Q: Which surface of the target, a BolA-like protein from green plants, does this 69-residue minibinder cover?

The target sequence is: MSPRCKSSGRLHVVVILFQIKEQLEADTVTVVDASGDGRHVCIDVVSKAFEGKSAVNRQRMVYKVIWEELQSTVHAVDQMTTKTPGEAAGN

The starting binder is: GPGGEAKASPAQLRADKKDLEAWFEDKKKKVEKAFKGKTRERIKKHIETFIKSMRKKANKLIREAEARQ

Folding the sequences together gives this model.
């Protein structure tokens, strides 16, 4: 049995990562615990789903995916980057 | 729309910002119905923090788009 306190402090970071990867069919997702207790996160996403979407609309797409975690465990998204594979590869 | 990421107009970015603000406002209304007491106030505060961060990023993107025109 794993320690529940330590596992729950990081579980939602993993949940966020998997939700983004699955729902946006992302090539890569990075979710970093910026606060040490999982309450502030930095999110970087590369996905074809962002093609044709403005940078602001891409923010909306990510917030929609992680809305449940925003209601409970995540208090702030300190940084978010959203790129297509072409943008990530092209510079 | 075609290739909207780097080439979105200021008008398109403002419209998308307005839509995202409306989405967050709708979520605040749902929180009002779903929660009470300290939990309700905590989540509303977090939503306001998300809105503030989103506005800062959106306004920067709009300024950059205006500079391209």
């Amino acid at each position: 049995m794993s320690p529940r306190c330590k596992s729950s402090g990081r579980l939602h970071v993993v949940v966020i990562l998997f939700q983004i990867k699955e729902q946006l069919e992302a090539d890569t997702v990075t979710v970093v615990d910026a606060s040490g207790d999982g309450r502030h996160v930095c999110i970087d996403v590369v996905s074809k789903a962002f093609e044709g979407k403005s940078a602001v609309n891409r923010q909306r797409m990510v917030y929609k995916v992680i809305w449940e975690e925003l209601q409970s465990t995540v208090h702030a998204v300190d940084q978010m980057t959203t790129k297509t594979p072409g943008e990530a590869a092209g510079n | 729309g075609p290739g909207g990421e780097a080439k979105a107009s200021p008008a398109q970015l403002r419209a998308d910002k307005k839509d995202l603000e409306a989405w967050f406002e709708d979520k605040k209304k749902k929180v009002e119905k779903a929660f009470k007491g300290k939990t309700r106030e905590r989540i509303k505060k977090h939503i306001e923090t998300f809105i503030k961060s989103m506005r800062k990023k959106a306004n920067k993107l709009i300024r950059e788009a205006e500079a391209r025109q």

A: It covers a largely helical stretch, including target Val56, Tyr63 and Trp67, and the following loop around His75, mainly with its second and third helices. All structures and binding outcomes here are computed predictions, not measurements.

Q: The starting design is the current lead, and its Arg42 just grazes target Gln71 and Ser72. If R42L is the only difference, does binding stay the same?

A: No, it is predicted to decrease. The candidate has no reliable pose, and such faint contacts don't explain the loss.

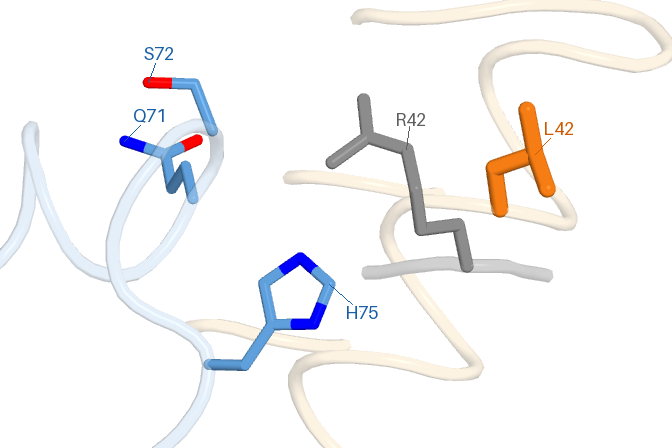
R42L beside target Gln71, Ser72 and His75, with the old side chain gray, the new one orange and target residues blue. Throughout, dashed lines are the polar contacts of just the one model drawn; the text counts only contacts that most of the models share.

Q: Binder Trp23 rests against target Tyr63, Lys64 and Trp67. Is W23Y a help, a hindrance or neither?

A: A large hindrance, by prediction. No convincing complex emerges. Tyrosine is still aromatic, but its single ring probably cannot span this patch as tryptophan does.

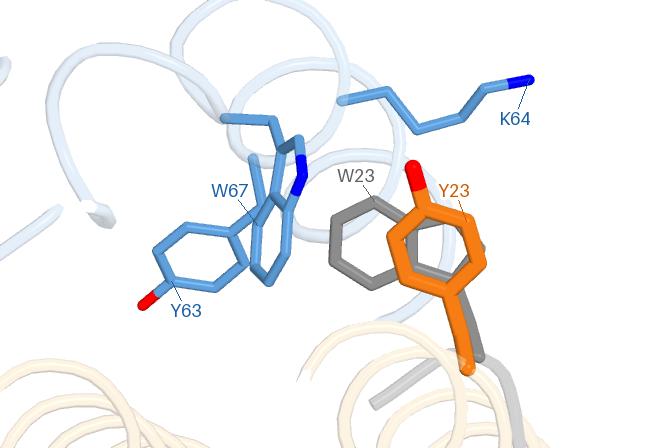
W23Y with target Tyr63, Lys64 and Trp67.

Q: Binder Leu20 lies against target Arg60, and binder Phe24 against target Tyr63. What happens with L20M+F24Y?

A: Predicted binding gets much weaker, and the binder's placement becomes uncertain. Methionine adds flexibility and tyrosine a polar hydroxyl, but this candidate cannot separate their effects.

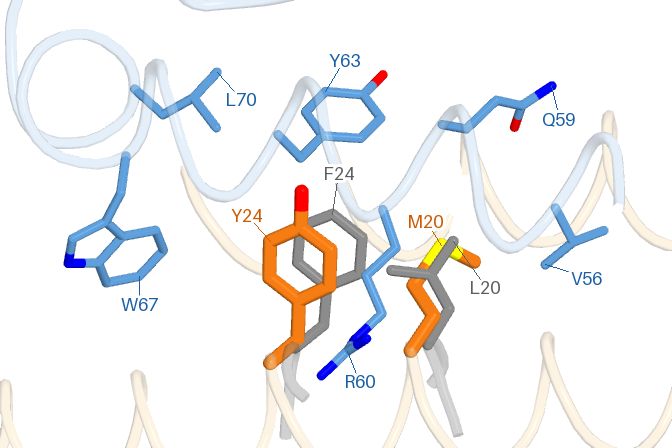
L20M+F24Y with target residues including Arg60, Tyr63 and Trp67.

Q: Binder Phe50 touches target Tyr63, Leu70, Val74, His75 and Ala76. Does F50L strengthen binding?

A: Yes, predicted binding is far stronger, and this becomes the current lead. Leu50 covers less, contacting target Leu70 and His75. However, binder Leu20 now reaches target Tyr63, and binder Lys57 hydrogen-bonds to that tyrosine and the target Val77 backbone. Some contacts go, including binder Glu5's backbone bond to target Lys53. The smaller side chain may let the helices settle more comfortably.

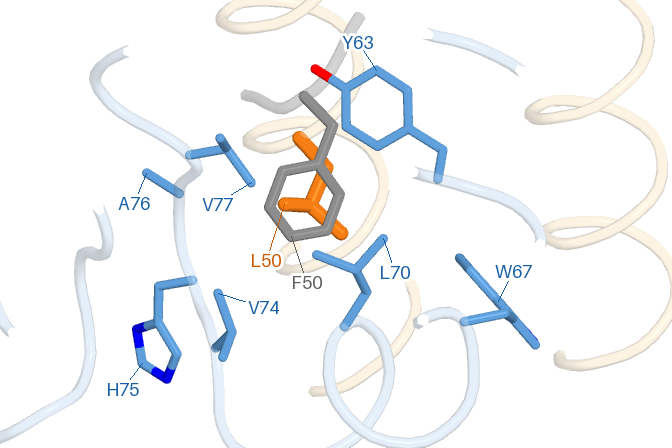
F50L with target residues including Tyr63, Leu70 and His75.

Q: Binder Glu5 now sits against target Gly52, while binder His46 touches target His75 and hydrogen-bonds to the backbone of Leu70 and Val74. Is E5D+H46E worth pursuing?

A: No, it is predicted to bind far worse, with no dependable pose. Glutamate cannot donate hydrogen bonds as histidine can, which may matter, though shortening residue 5 could also contribute.

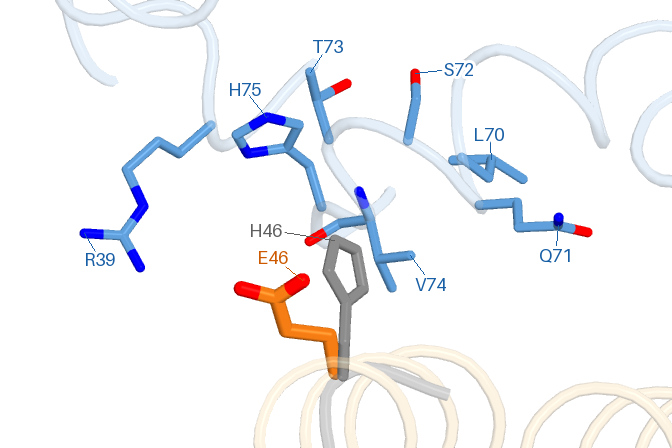
H46E with target residues including Leu70, Val74 and His75.

Q: Binder Trp23 and Phe24 both meet target Tyr63 and Trp67, and Trp23 also meets target Lys64. Does W23L+F24W leave binding unchanged?

A: No, computed binding falls sharply, and the docking is unresolved. A tryptophan next door apparently cannot replace the one removed, although neither mutation can be blamed alone.

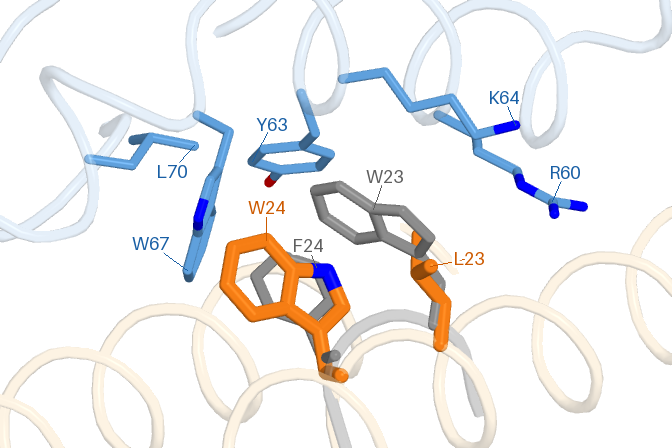
W23L+F24W, laid onto the earlier design's pose, with target Tyr63, Lys64 and Trp67.

Q: Ala8, in a binder loop, touches target Ser54. What is your verdict on A8S?

A: A major hindrance to predicted binding. Ser8 hardly reaches target Ser54. Despite some new contacts elsewhere, binder Leu13, Leu20 and Ser53 lose theirs with target Val56, Tyr63 and Val77, respectively. A small loop change may thus disturb how the helices sit.

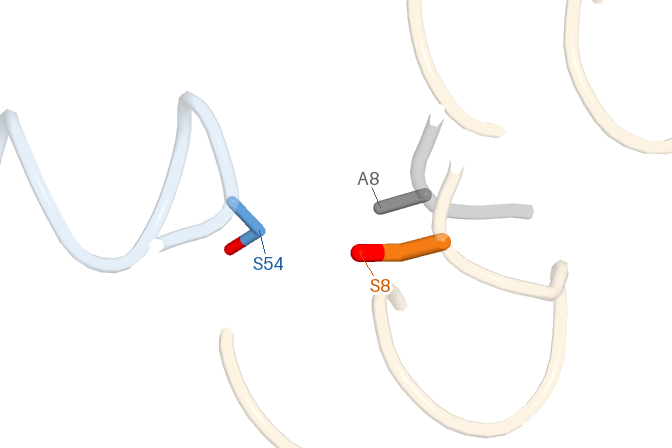
A8S beside target Ser54.

Q: What happens if we go with E5L, replacing the binder glutamate that lies against target Gly52?

A: Modelled binding gets much weaker. Leu5 finds no lasting contact with the target. This spot may offer a hydrophobic side chain little to bury against, but the contacts hardly account for so large a drop.

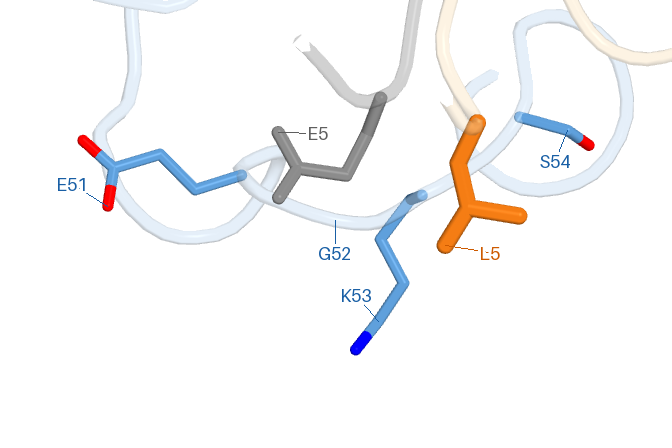
E5L with target Glu51, Gly52, Lys53 and Ser54.

Q: Binder Leu13 leans on target Val56. Does L13D strengthen binding?

A: No, predicted binding is far weaker. Asp13 still touches Val56 and even hydrogen-bonds to its backbone. Stripping water from a charged group beside a hydrophobic valine probably costs more than that bond returns.

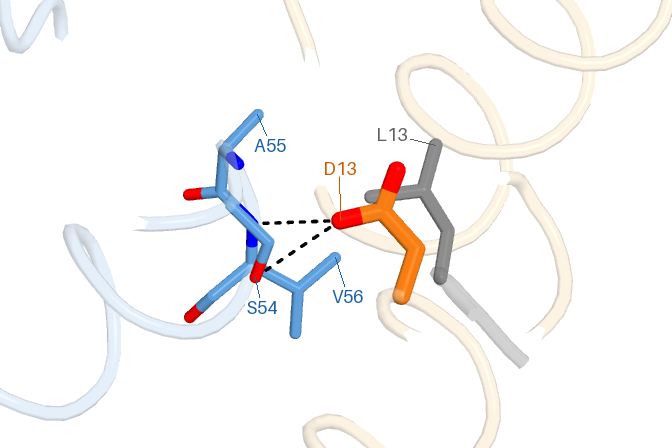
L13D with target Ser54, Ala55 and Val56.

Q: Binder His46 bonds to the target backbone at Leu70 and Val74 and rests on His75. Is H46F worth pursuing?

A: Yes, it is predicted to bind far better, and it joins F50L in the current lead. The pose shifts, with Phe46 nestling against target Trp67, Leu70, Val74, His75, Ala76 and Val77. Binder Arg42 gains hydrogen bonds to the target backbone at Gln71 and Val74. These gains plausibly outweigh losing the histidine's bonds and some packing along the binder's second helix.

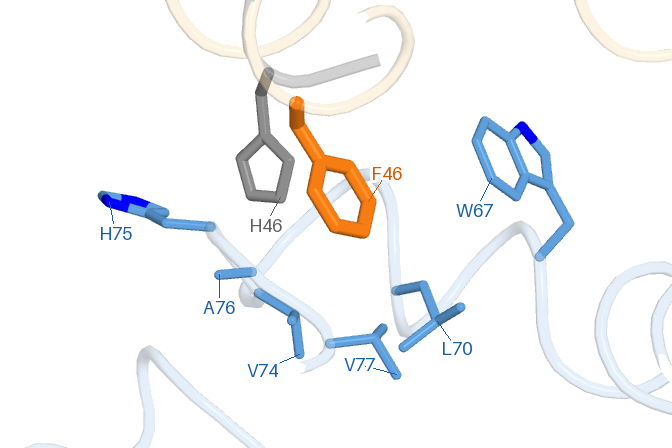
H46F, with the old binder laid onto the new pose, among target Trp67, Leu70 and Val74 through Val77.

Q: Binder Phe46 now fills that patch, and binder Ile47 touches target Trp67. If F46M+I47F is the only change, does binding hold steady?

A: No, it is expected to drop steeply, and no trustworthy pose remains. Losing the flat ring at 46 or crowding target Trp67 from position 47 could each be responsible.

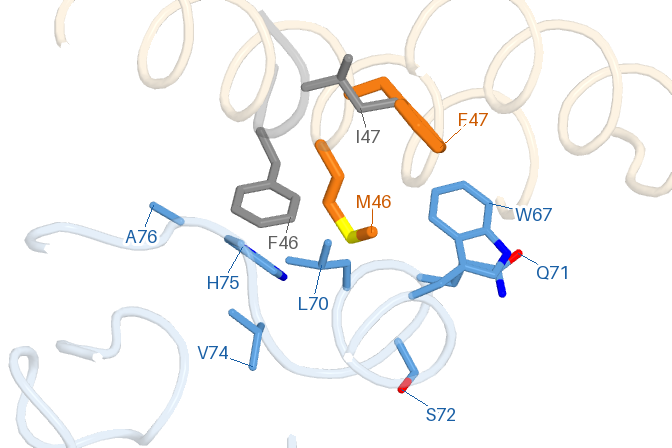
F46M+I47F with target residues including Trp67, Leu70 and His75.

Q: Binder Ala8 now only brushes target Ser54, while Phe46 lies across target Trp67, Leu70 and the loop. Does A8K+F46I help or hinder?

A: It greatly hinders predicted binding, leaving the binder without a clear placement. Branched isoleucine may fit the ring's space poorly, but the lysine's share is unknown.

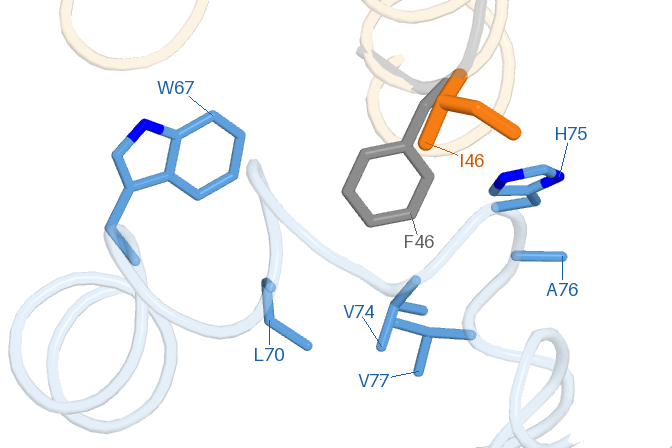
F46I, laid onto the earlier design's pose, with target Trp67, Leu70 and Val74 through Val77.

Q: Binder Lys57 now makes only glancing contact with target Gln59 and Met80. What does K57N do?

A: Computed binding gets much weaker. Asn57 merely skims target Gln59, Asp78, Gln79 and Met80. Some packing returns elsewhere, but binder Arg42 loses its bonds to the target backbone and binder Leu20 leaves target Val56. Those indirect losses may explain the drop.

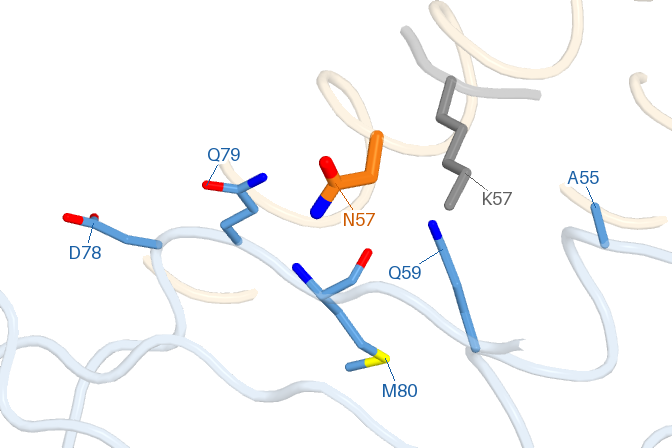
K57N with target residues including Gln59, Asp78, Gln79 and Met80.

Q: Binder Asp16 hydrogen-bonds to target Ser54 and touches Val56. Does D16G strengthen binding?

A: No, binding is predicted to weaken greatly. Gly16 loses the hydrogen bond and scarcely reaches target Val56. Glycine's flexibility may also destabilize the binder's second helix.

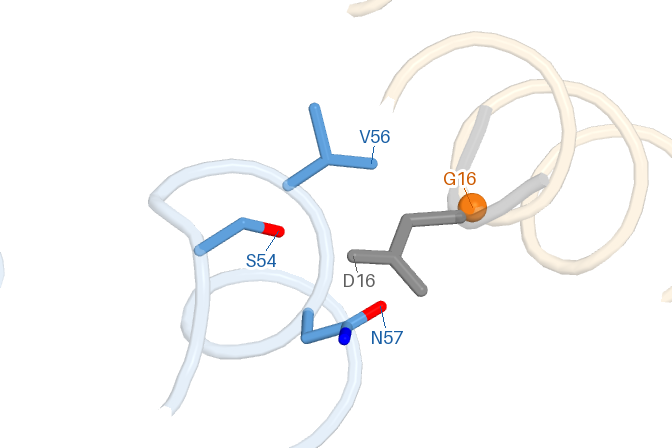
D16G with target Ser54, Val56 and Asn57.

Q: Binder Phe24 sits against target Tyr63. Is F24Y worth pursuing on its own?

A: No, modelled binding is far worse, with no settled pose. The only addition is a hydroxyl, suggesting that this aromatic patch lacks room or a bonding partner for it.

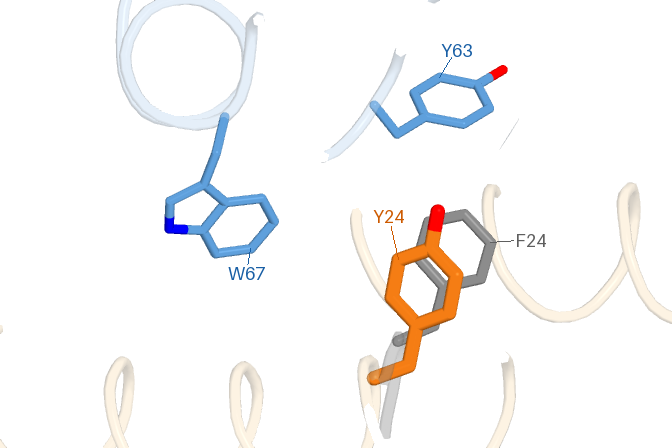
F24Y with target Tyr63 and Trp67.

Q: Binder Gly4 lightly touches target Gly52. With G4E as the only difference, does binding remain the same?

A: Yes, it is predicted to stay about the same, so the current lead stands. Glu4 lies near the like charge of target Glu87, but any repulsion seems minor here.

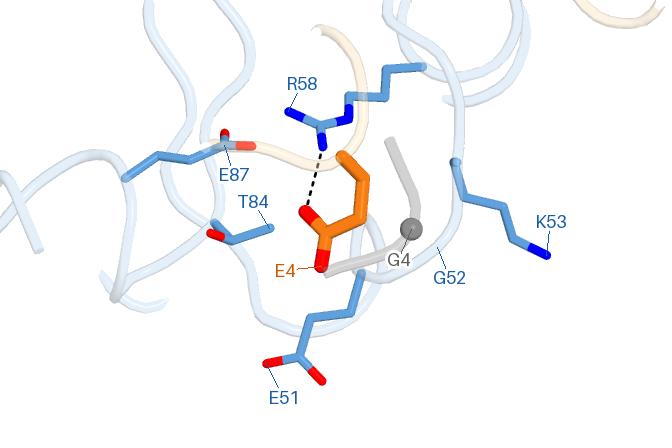
G4E with target residues including Gly52 and Glu87.

Q: Binder Ile43 contacts target Gln71. Is I43R a help, a hindrance or neither?

A: Neither, really, in the prediction, and it is not carried forward. Arg43 hydrogen-bonds to target Gln71 and lies against it and Ser72, while binder Phe46 trades target Trp67 for Gln71. An extra bond at a polar edge may add little, since water competes for it.

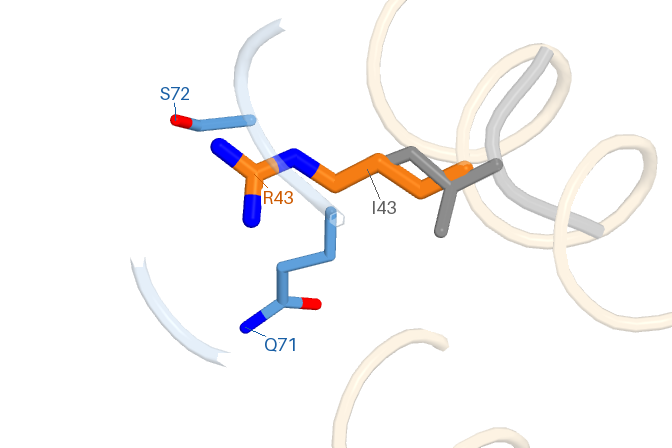
I43R with target Gln71 and Ser72.

Q: Binder Arg42 bonds to the target backbone at Gln71 and Val74 and leans on His75. What happens with R42Q?

A: Expected binding gets much weaker, and the complex is poorly defined. Shorter, neutral glutamine probably cannot reproduce those bonds. Together with R42L, this suggests that arginine's reach or charge matters.

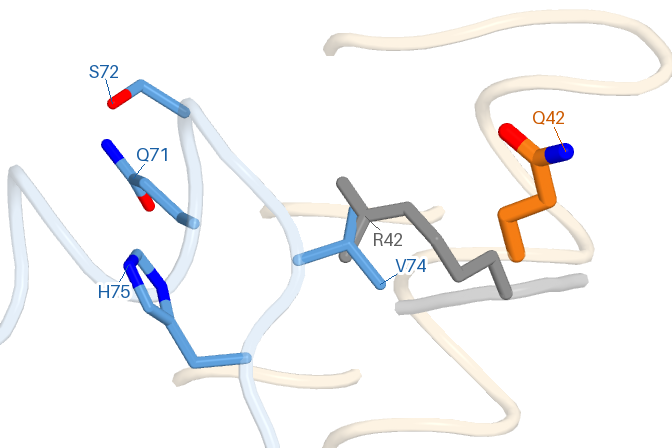
R42Q with target Gln71, Ser72, Val74 and His75.

Q: Binder Phe46 covers target Trp67, Leu70 and the loop, while binder Lys57 grazes target Gln59 and Met80. Does F46H+K57N strengthen binding?

A: Yes, it strengthens predicted binding and becomes the current lead. His46 again bonds to the target backbone at Leu70 and Val74, and Asn57 hydrogen-bonds to target Tyr63 and the Val77 backbone. Binder Leu13, Leu20 and Phe24 regain target Val56, Tyr63 and Trp67, respectively, although Arg42 gives up its backbone bonds.

F46H alone would restore an earlier lead with weaker predicted binding, and K57N alone fares badly. The positions therefore appear coupled: His46 may favor a pose in which the short asparagine reaches its partners.

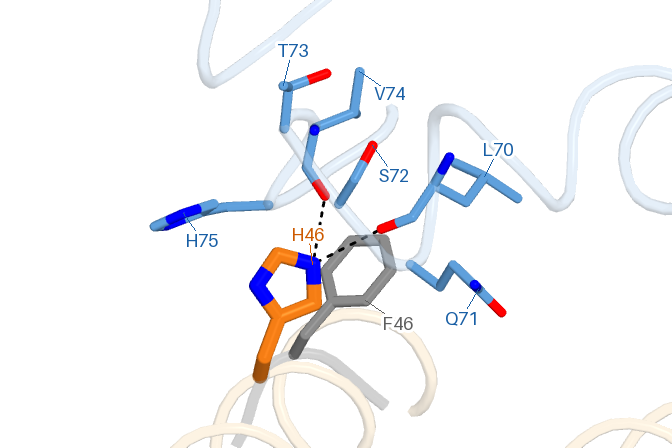
F46H, with the old binder laid onto the new pose, beside target Leu70 through His75.

Q: Which candidate is best overall?

A: That last one, which is predicted to bind far better than the start. With histidine restored at 46, its net change is F50L+K57N.

Its sequence is: GPGGEAKASPAQLRADKKDLEAWFEDKKKKVEKAFKGKTRERIKKHIETLIKSMRKNANKLIREAEARQ

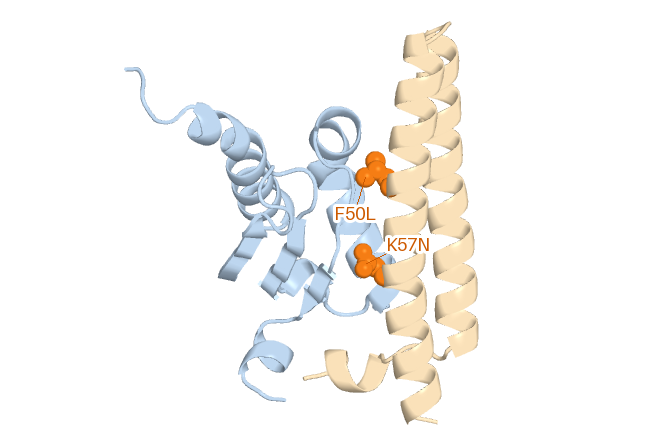
The whole final complex, with the target pale blue, the binder pale orange and the side chains changed by F50L+K57N as orange spheres.

Q: So what does this target want from a binder?

A: The predictions favor a hydrophobic core around target Tyr63 and Trp67, with tryptophan at binder position 23 and phenylalanine at 24, flanked by binder Leu20, Lys27, Ile47 and Met54. At binder position 50, leucine is preferred to the bulkier phenylalanine. Near target Val56, they favor nonpolar packing from binder Leu13, with Leu61 alongside and Asp16 bonding to target Ser54.

Along target Leu70 through Val77, they favor side chains that hydrogen-bond to the backbone, supplied by binder His46, Ser53 and Asn57. Positions 46 and 57 are best chosen together, since asparagine suits the histidine version and lysine the phenylalanine version. Binder Glu5, Ala8 and Arg42 are worth keeping even where their contacts look slight, while positions 4 and 43 tolerate the charged replacements tried.

The predictions argue against a smaller ring at binder position 23, a hydroxyl at 24, a negative charge at 13 and glycine at 16. They also caution against judging a mutation by its own contacts alone, because a side chain that touches less may let the rest of the binder fit better.